# Tuning a minibinder against a YjbQ family protein

The surface this binder covers joins a short stretch of helix, the edges of strands and exposed loops, and it mixes charged and polar side chains with a prominent tryptophan. It belongs to a YjbQ family protein from Candidatus Helarchaeota archaeon, and the sequence used may be a single domain. All structures and binding effects here come from scoring computer-built interfaces, not from measurement.

Target sequence: MATYSETISFSTKHDYDYVDLESKLNQIVKKSGIQNGICVAFAPHATGIIAITELESRLKKDIQTFLDKLVPSRGWAHGGNGDAHLKSMLLNPCKIVPVINNRIAIGTWQSIFFIEVDGGRSNRRLTVIVIGD

Starting binder, 74 residues: SLNRPPTPREKELFAEYEELAAFMREVFSPEEAEYAIDMMSDKFMNYIEDGAADGAQYKLDEFRAVAEEQRAAQ

Predicted complex (target, then binder):
């Protein structure tokens, strides 16, 4: 049983922005040399969100509509970005996906991506741990 | 939207991408083709923008298999 960890940085442009993580995760899995196991993807920030579903143009619009209806931008005791914190708490900054044959084992129509809901940021981080054989 | 000139390998991959998109339009309904191409484009460009040409190739191969399966079912 081996472990490999890496933290990388990336930028987001605005809210809502969607950053596909598949290539970044698979490059880290490749570096790890781990063939079969798990990949933990974690956004170490209080407003970080990692999601798994389809990353398709119409669904991107639906994600924004859904989250804005569920968590309005105003009415929270936590300052100007209270909504971003609540969205992060609901959707989670962490996902775990299997690693099979040195690749993350998501389906053809699944994407794993970061959702920016807290304005554009030049220093978003992704911490990845790969564990397995 | 690459912020740099593509490498020769990337130019070949872009050409293969366009051929595959055209093939998808032949075998899927217009709405299904638009959906499949949108998904493929996002994943392919994610690898290209990260400089991961082998991963980009893997994605084209994966989506080509999907399109071939669709044609065979007709």

The binder's second helix runs from the target's Glu54–Ser57 segment, past Trp109, to the patch between Asp20 and Gln27. Its third helix faces the target's Arg103, Thr108 and Trp109. Every mutation is in the binder. Each variant is built from the best design so far and compared with it, and its mutations carry forward only if it is superior by the score.

## 1. Position 39

Changing methionine 39 to isoleucine is predicted to boost binding. In the second helix, Met39 lies against the target's Glu54, Glu56 and Trp109. Isoleucine keeps the contacts with Glu56 and Trp109 and gives up Glu54, while the binder's Asp38 settles against the target's Glu56. A less flexible hydrophobic side chain may cost less to hold in place beside the tryptophan ring. This variant becomes the best design so far.

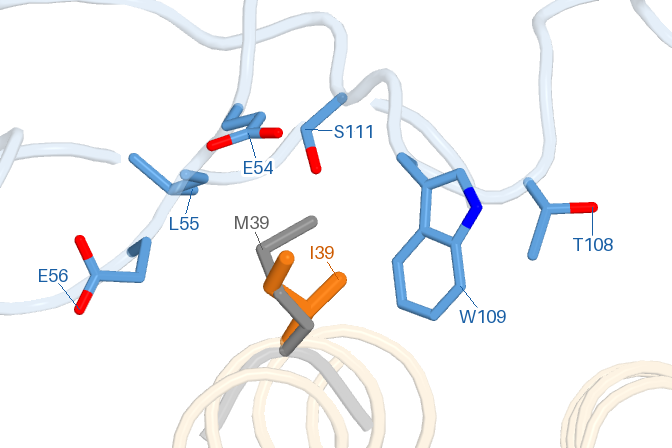
Methionine 39 to isoleucine near the target's Glu54, Glu56 and Trp109, with the old side chain gray, the new one orange and target residues blue. Throughout, dashed lines are the polar contacts of just the one model drawn; some don't hold up in repeat predictions, and the text doesn't count them.

## 2. Position 42

Mutating aspartate 42 to methionine leaves predicted affinity essentially unchanged. This second-helix aspartate touches the target's Leu55 and sits near the like charge of its Asp20. Methionine removes that repulsion and reaches Glu56 as well as Leu55, but the binder's Asp38 loses its packing against Glu56. The gains and losses may cancel, and Asp42 stays.

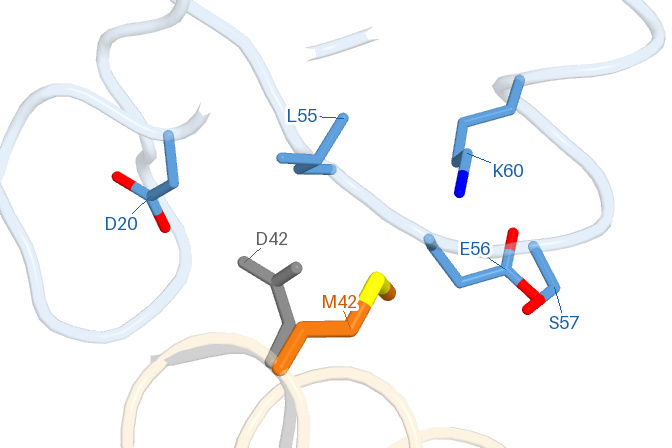
Aspartate 42 to methionine beside the target's Asp20, Leu55 and Glu56.

## 3. Position 36

Replacing alanine 36 with asparagine is computed to be unfavorable. Both residues touch the target's Trp109 from the second helix, but the binder's Asp42 now loses contact with the target's Leu55. A larger, polar amide probably suits the tryptophan less well than a methyl group does. Ala36 is retained.

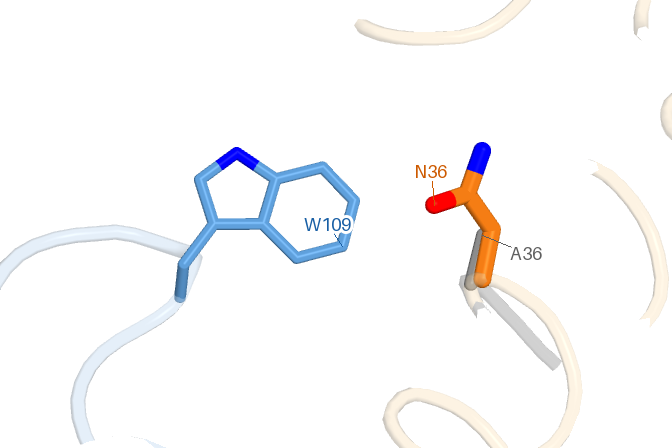
Alanine 36 to asparagine next to the target's Trp109.

## 4. Positions 42 and 43

With aspartate 42 to lysine and lysine 43 to alanine, computed binding goes down sharply. Lys42 still touches the target's Leu55 and adds a hydrogen bond to Ser57. Ala43, however, only grazes the target's Asp20, whereas Lys43 forms a salt bridge with Glu22 and a hydrogen bond to the Gln110 backbone. Losing those links is a plausible cause, though either mutation could contribute. Neither is kept.

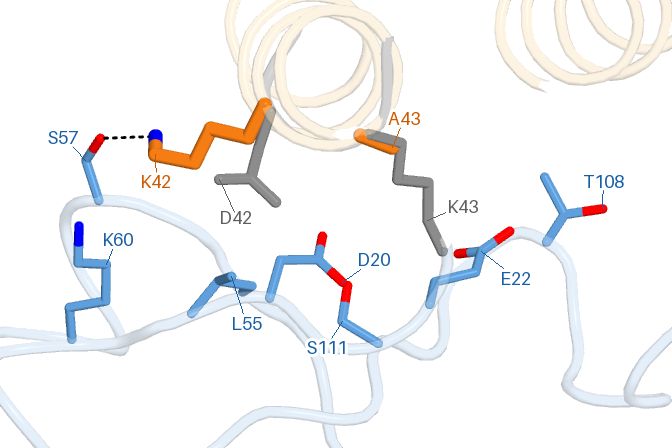
Aspartate 42 to lysine and lysine 43 to alanine among the target's Asp20, Glu22, Leu55 and Ser57.

## 5. Positions 47 and 50

Tyrosine 47 to phenylalanine, paired with aspartate 50 to glycine, is predicted to diminish binding greatly. Phenylalanine still rests on the target's Glu22 and Ser23 but lacks the hydroxyl that bonds to Glu22, Asn26 and Arg103. Glycine gives up the hydrogen bond to the target's Ser23 and the salt bridge with Lys24, and may loosen the end of the second helix. Ring packing alone seems insufficient on this polar patch, and the pair is discarded.

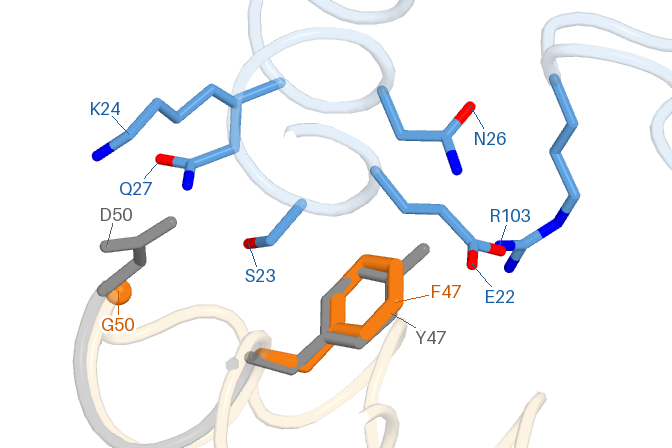
Tyrosine 47 to phenylalanine and aspartate 50 to glycine facing the target's Glu22, Ser23, Lys24, Asn26 and Arg103.

## 6. Position 62

Predicted affinity decreases on changing glutamate 62 to aspartate. Either acid in this third-helix position touches the target's Thr108 and hydrogen-bonds to it. Elsewhere, the binder's Asp42 gains a salt bridge with the target's Lys60 but leaves Leu55, and the binder's Asp38 slips off the target's Glu56. The shorter side chain may shift the binder, although the contacts give no clear explanation. Glu62 remains.

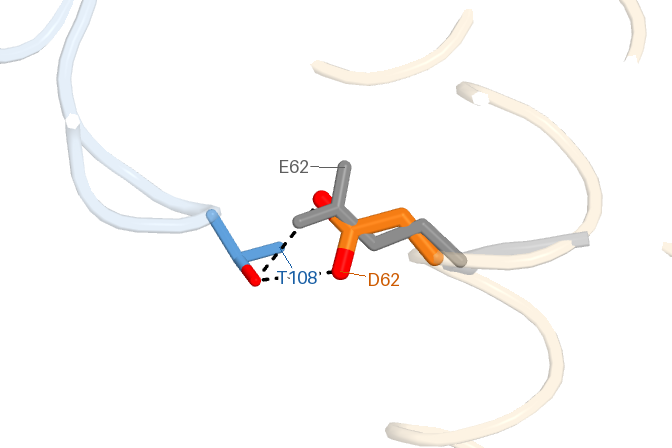
Glutamate 62 to aspartate at the target's Thr108.

## 7. Position 38

The variant carrying aspartate 38 to tyrosine is inferior by the score. Asp38, in the second helix, lies near the negative charge of the target's Glu56, yet hydrogen-bonds to both the side chain and backbone of Ser57. Tyrosine keeps only the packing against Glu56, and the binder's Asn46 loses its bonds to the target backbone. Those bonds appear to be worth more than relief from repulsion, so Asp38 stays.

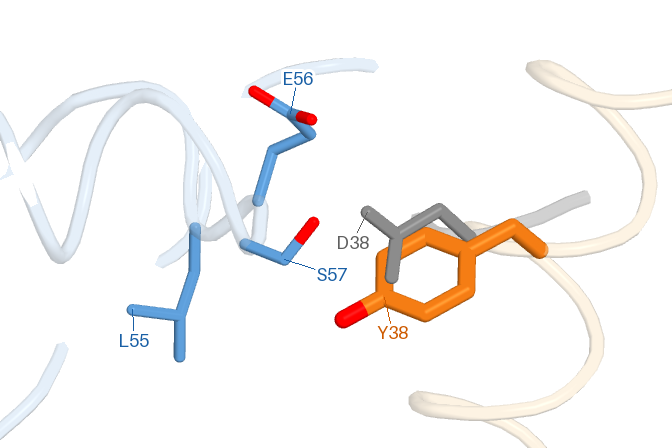
Aspartate 38 to tyrosine alongside the target's Leu55, Glu56 and Ser57.

## 8. Positions 46 and 52

Combining asparagine 46 to methionine with alanine 52 to aspartate is computed to be unfavorable. From the second helix, Asn46 hydrogen-bonds to the target's backbone at Asp20 and Ser23. Methionine spreads over Asp20, Glu22 and Ser23 but cannot replace those bonds. In the following binder loop, Asp52 makes only glancing contact with the target's Gln27, where alanine fits closely. Unsatisfied backbone groups may explain part of the loss, and both mutations are dropped.

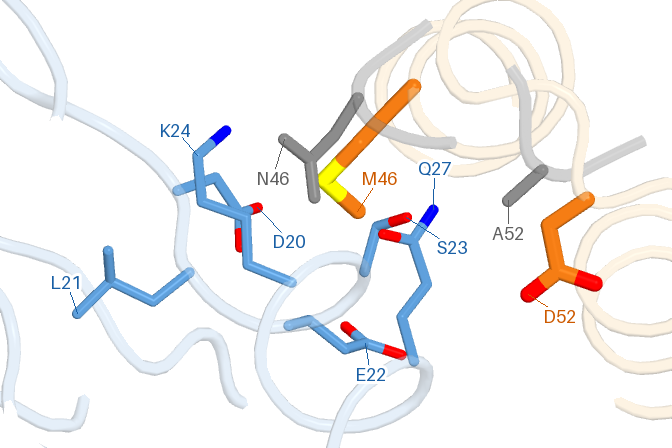
Asparagine 46 to methionine and alanine 52 to aspartate near the target's Asp20, Glu22, Ser23 and Gln27.

## 9. Positions 36 and 43

When alanine 36 to tyrosine accompanies lysine 43 to arginine, predicted affinity decreases steeply. Tyr36 touches the target's Trp109, but the binder's Tyr35 no longer does. Arg43 also lies against Trp109 and bonds to the target's backbone at Thr108 and Trp109, abandoning lysine's links to Glu22 and Gln110. The two larger residues may crowd the tryptophan, and keeping the positive charge does not preserve the salt bridge. Neither carries forward.

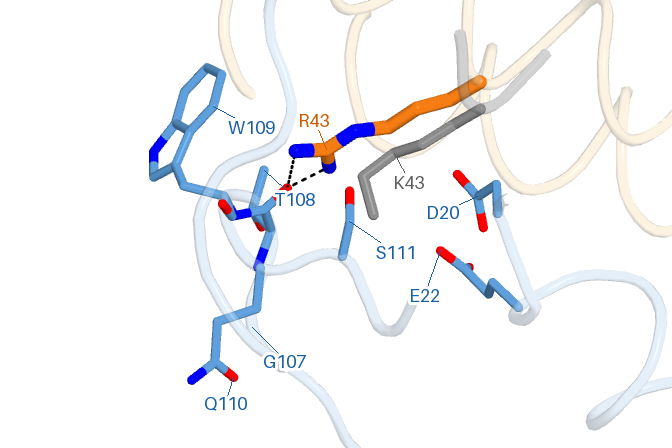
Lysine 43 to arginine among the target's Glu22, Thr108, Trp109 and Gln110.

## 10. Positions 42 and 58

Computed binding goes up with aspartate 42 to glutamate and tyrosine 58 to arginine. Glu42 reaches far enough to lie against the target's Asp20 as well as Leu55, and the binder's Ile39 picks up contact with the target's Glu54. In the third helix, the binder's Arg58 takes over tyrosine's packing against the target's Arg103, which loses its hydrogen bond with the binder's Tyr47.

Both new residues sit near like charges, so a closer fit seems a likelier explanation than charge pairing. Neither mutation can be credited alone. Both join Ile39 in the best design so far.

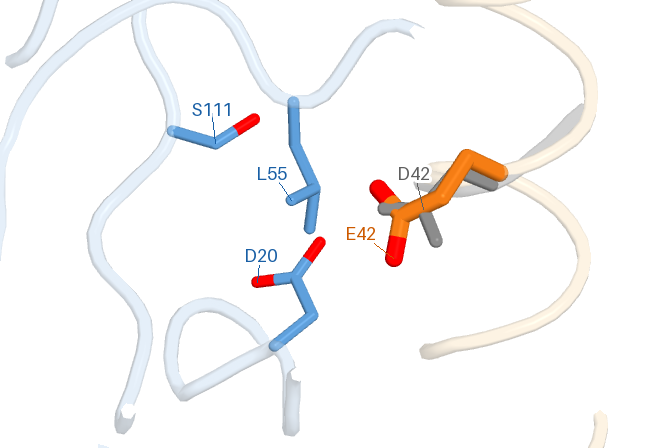
Aspartate 42 to glutamate beside the target's Asp20, Leu55 and Ser111.

## 11. Positions 42 and 47

Glutamate 42 to tyrosine together with tyrosine 47 to lysine is predicted to diminish binding severely. The modelled complex is too uncertain to assign new contacts. The mutations remove the glutamate that fits against the target's Asp20 and Leu55, and the ring and hydroxyl that engage Glu22, Ser23 and Asn26. Either loss could matter, and the variant is set aside.

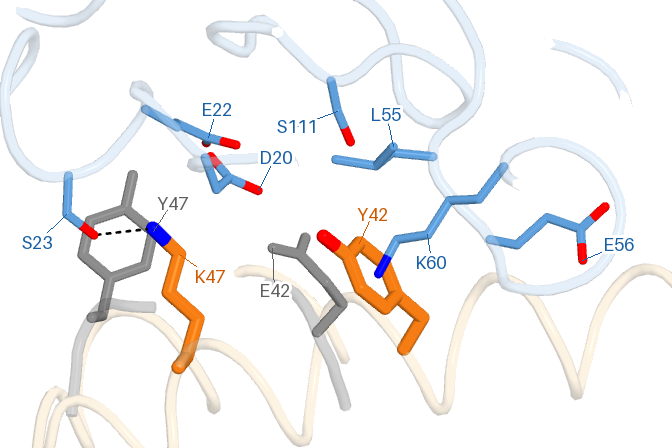
Glutamate 42 to tyrosine and tyrosine 47 to lysine, with the target's Asp20, Glu22, Ser23 and Leu55.

## 12. Positions 39 and 47

A variant with isoleucine 39 to tryptophan and tyrosine 47 to histidine is far inferior by the score. Trp39 extends its contacts to the target's Leu55 and Gln110 and bonds to the Thr108 backbone, but the binder's Ala36 loses touch with the target's Trp109. His47 retains packing without tyrosine's hydrogen bonds to the target's Glu22 and Asn26. The bulky ring may displace its neighbors while histidine falls short of those polar partners. Ile39 and Tyr47 stay.

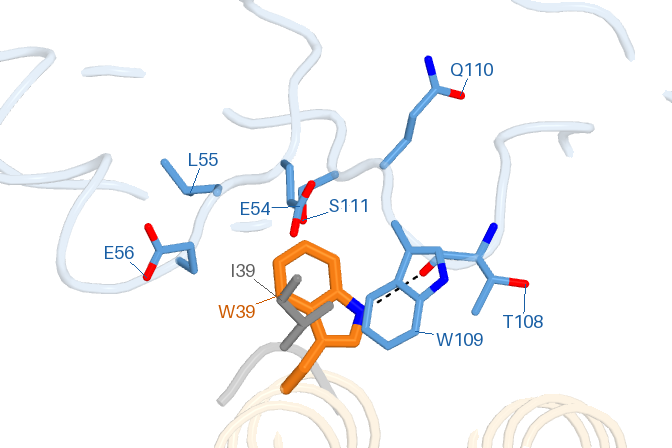
Isoleucine 39 to tryptophan amid the target's Glu54, Leu55, Glu56, Thr108, Trp109 and Gln110.

## 13. Positions 36 and 43

Introducing alanine 36 to glycine and lysine 43 to glutamate is computed to be strongly unfavorable. No reliable binding arrangement emerges, so any explanation rests on the earlier contacts. Glycine removes the methyl group touching the target's Trp109. Glutamate puts a negative charge where lysine pairs with the target's Glu22 and bonds to Gln110 and Ser111, which would be expected to cause repulsion. Both mutations are discarded.

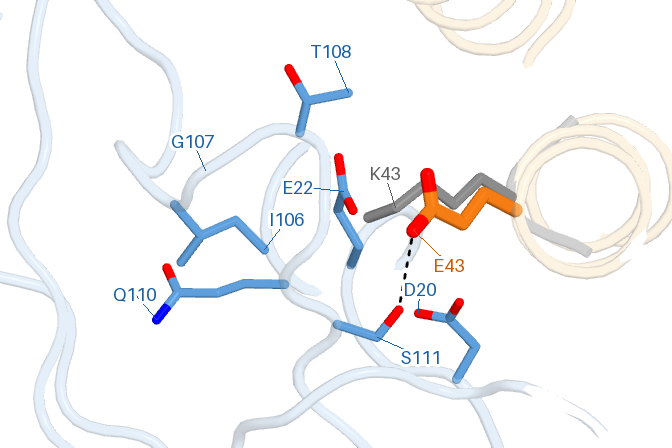
Lysine 43 to glutamate near the target's Asp20, Glu22, Gln110 and Ser111.

## 14. Positions 42 and 50

After glutamate 42 to leucine and aspartate 50 to asparagine, computed binding goes down substantially. Leu42 touches the target's Leu55 but not Asp20. Asn50 keeps the hydrogen bond to the target's Ser23 and adds a backbone bond to Gln27, but cannot form the salt bridge with Lys24. The binder's Glu62 also leaves the target's Thr108. Since methionine is tolerated at 42 in an earlier design, the lost charge at 50 is a reasonable suspect, though unproven. Neither is adopted.

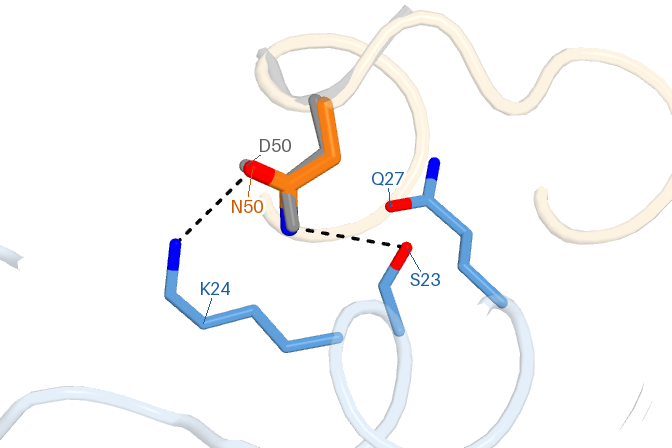
Aspartate 50 to asparagine facing the target's Ser23, Lys24 and Gln27.

## 15. Positions 62 and 63

Predicted affinity decreases markedly with glutamate 62 to tyrosine plus phenylalanine 63 to aspartate. The binder's placement becomes too doubtful to read contacts from. Beforehand, Glu62 hydrogen-bonds to the target's Thr108, and Phe63 covers Thr108 and Trp109. Putting a charge in place of that third-helix ring is probably costly, and replacing the glutamate may add to the cost. The pair is not kept.

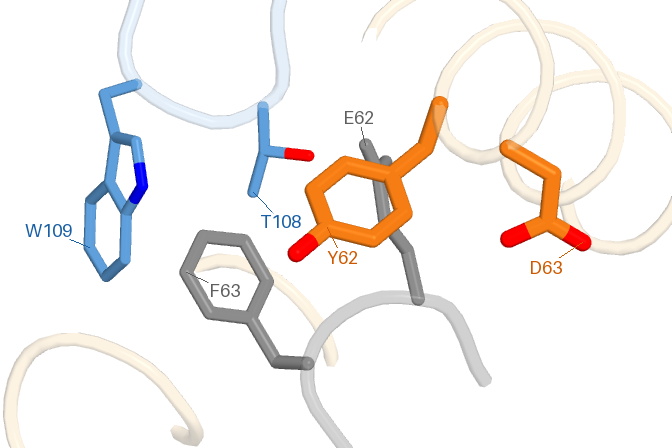
Glutamate 62 to tyrosine and phenylalanine 63 to aspartate by the target's Thr108 and Trp109, with the variant laid onto the earlier design's pose.

## 16. Positions 58 and 63

Exchanging arginine 58 for tryptophan and phenylalanine 63 for histidine is predicted to diminish binding considerably. Trp58 still meets the target's Arg103, and His63 still meets Thr108 and Trp109. In the second helix, however, the binder's Tyr35, Ile39 and Glu42 lose their packing against the target's Trp109, Glu54 and Asp20, respectively. Histidine may be too polar for this spot, or tryptophan too bulky for its own. The best design so far stands.

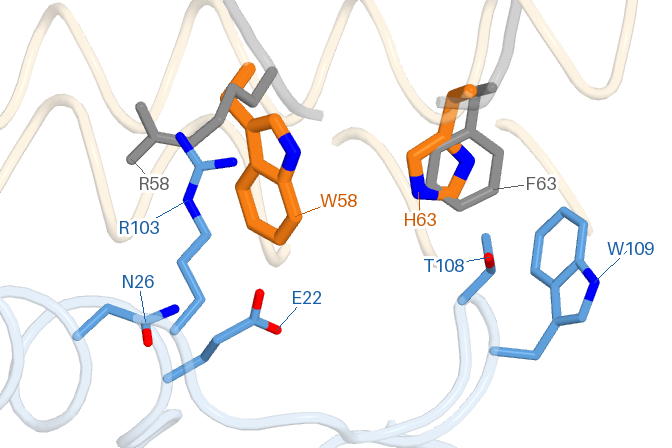
Arginine 58 to tryptophan and phenylalanine 63 to histidine near the target's Arg103, Thr108 and Trp109.

## 17. Positions 46 and 58

Asparagine 46 to tyrosine with arginine 58 to alanine is computed to be highly unfavorable. Tyr46 reaches the target's Val19 and the Tyr18 backbone, giving up asparagine's bonds to the Asp20 and Ser23 backbone. Ala58 scarcely reaches the target's Arg103. New salt bridges elsewhere apparently fail to compensate for these losses, and both mutations are left behind.

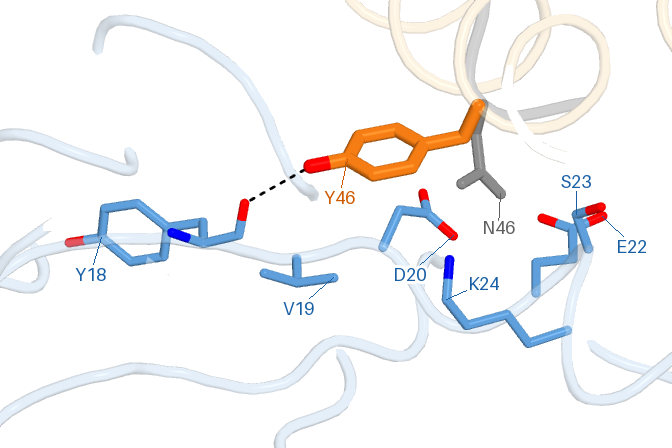
Asparagine 46 to tyrosine beside the target's Tyr18, Val19, Asp20 and Ser23.

## 18. Positions 42 and 58

With glutamate 42 to arginine and arginine 58 to tyrosine, the design is much inferior by the score. Tyr58 restores the starting contact with the target's Arg103, which again bonds to the binder's Tyr47. Arg42 leaves the target's Asp20 and Leu55 and hydrogen-bonds to Ser57, close to the positive Lys60. Lost packing and repulsion may both count, but undoing Arg58 could also contribute. Glu42 and Arg58 remain in the binder.

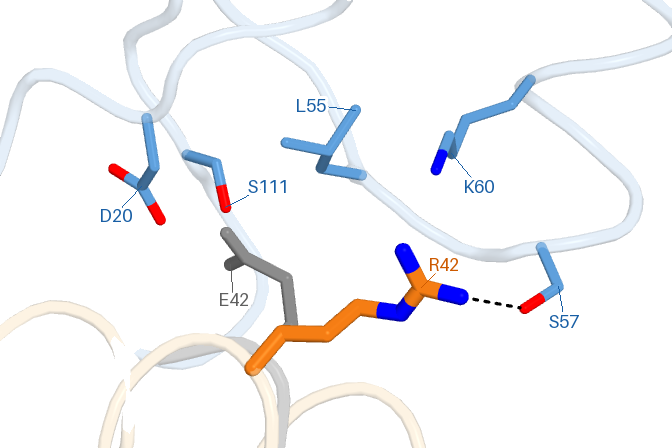
Glutamate 42 to arginine among the target's Asp20, Leu55, Ser57 and Lys60.

## 19. Position 36

On its own, alanine 36 to tyrosine is predicted to diminish binding. The new ring touches the target's Trp109, but the binder's Tyr35 again loses that contact, and its Glu62 separates from the target's Thr108. As with asparagine, there seems to be too little room for a larger residue. The decline is milder than in variant 9, hinting that Arg43 adds a cost there, although the parent designs differ. Ala36 stays.

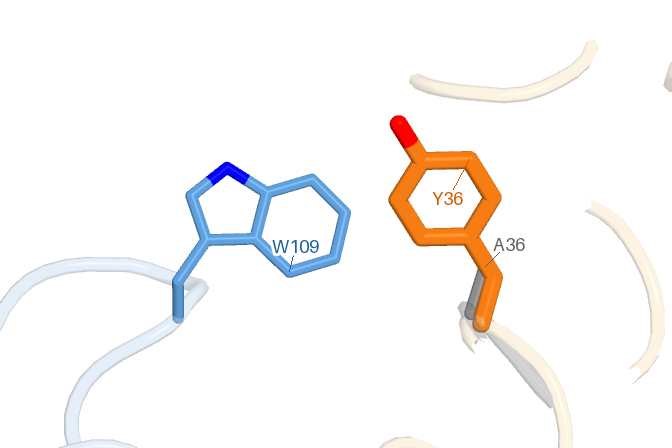
Alanine 36 to tyrosine against the target's Trp109.

## The resulting design

The best design overall is variant 10, which carries methionine 39 to isoleucine, aspartate 42 to glutamate and tyrosine 58 to arginine. Its predicted affinity is far higher than that of the starting binder, and its interface is modelled with confidence.

Final binder: SLNRPPTPREKELFAEYEELAAFMREVFSPEEAEYAIDIMSEKFMNYIEDGAADGAQRKLDEFRAVAEEQRAAQ

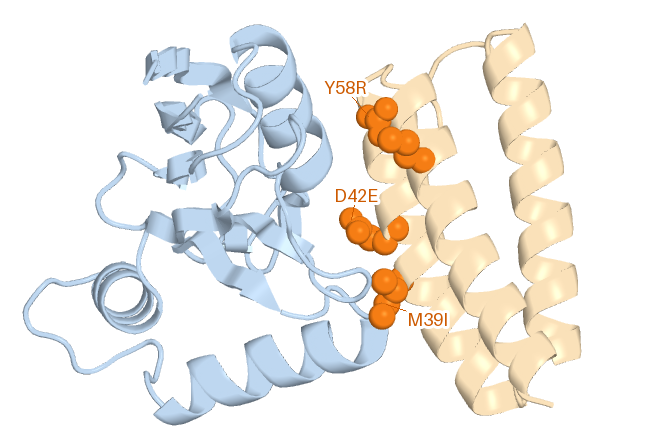
The whole final complex, with the target pale blue, the binder pale orange and the side chains that differ from the start shown as orange spheres.

## What this target wants from a binder

Around the target's Trp109, the predictions favor closely fitted hydrophobic side chains: a small alanine at binder position 36, isoleucine at 39 and phenylalanine at 63. The binder's Tyr35 and Val66 complete that surface but are never varied.

Across the polar surface, they favor side chains that reach specific partners. The binder's Asp38 bonds to the target's Ser57, and its Glu62 to Thr108. Along the second helix, Lys43 pairs with the target's Glu22, Asn46 bonds to the Asp20 and Ser23 backbone, Tyr47 reaches Glu22 and Asn26, and Asp50 pairs with Lys24. Glutamate at 42 and arginine at 58 are favored as a pair, apparently for their fit. The evidence for positions 42, 43, 46, 47, 50, 58 and 63 rests largely on double mutations, so their individual importance is less certain.

The predictions argue against enlarging position 36, shortening Glu62, trading hydrogen bonds for bulk and, more tentatively, placing a positive charge at 42. They also discourage removing a nearby like charge at the expense of good contacts, since the design with the highest predicted affinity keeps such neighbors at binder positions 38, 42 and 58.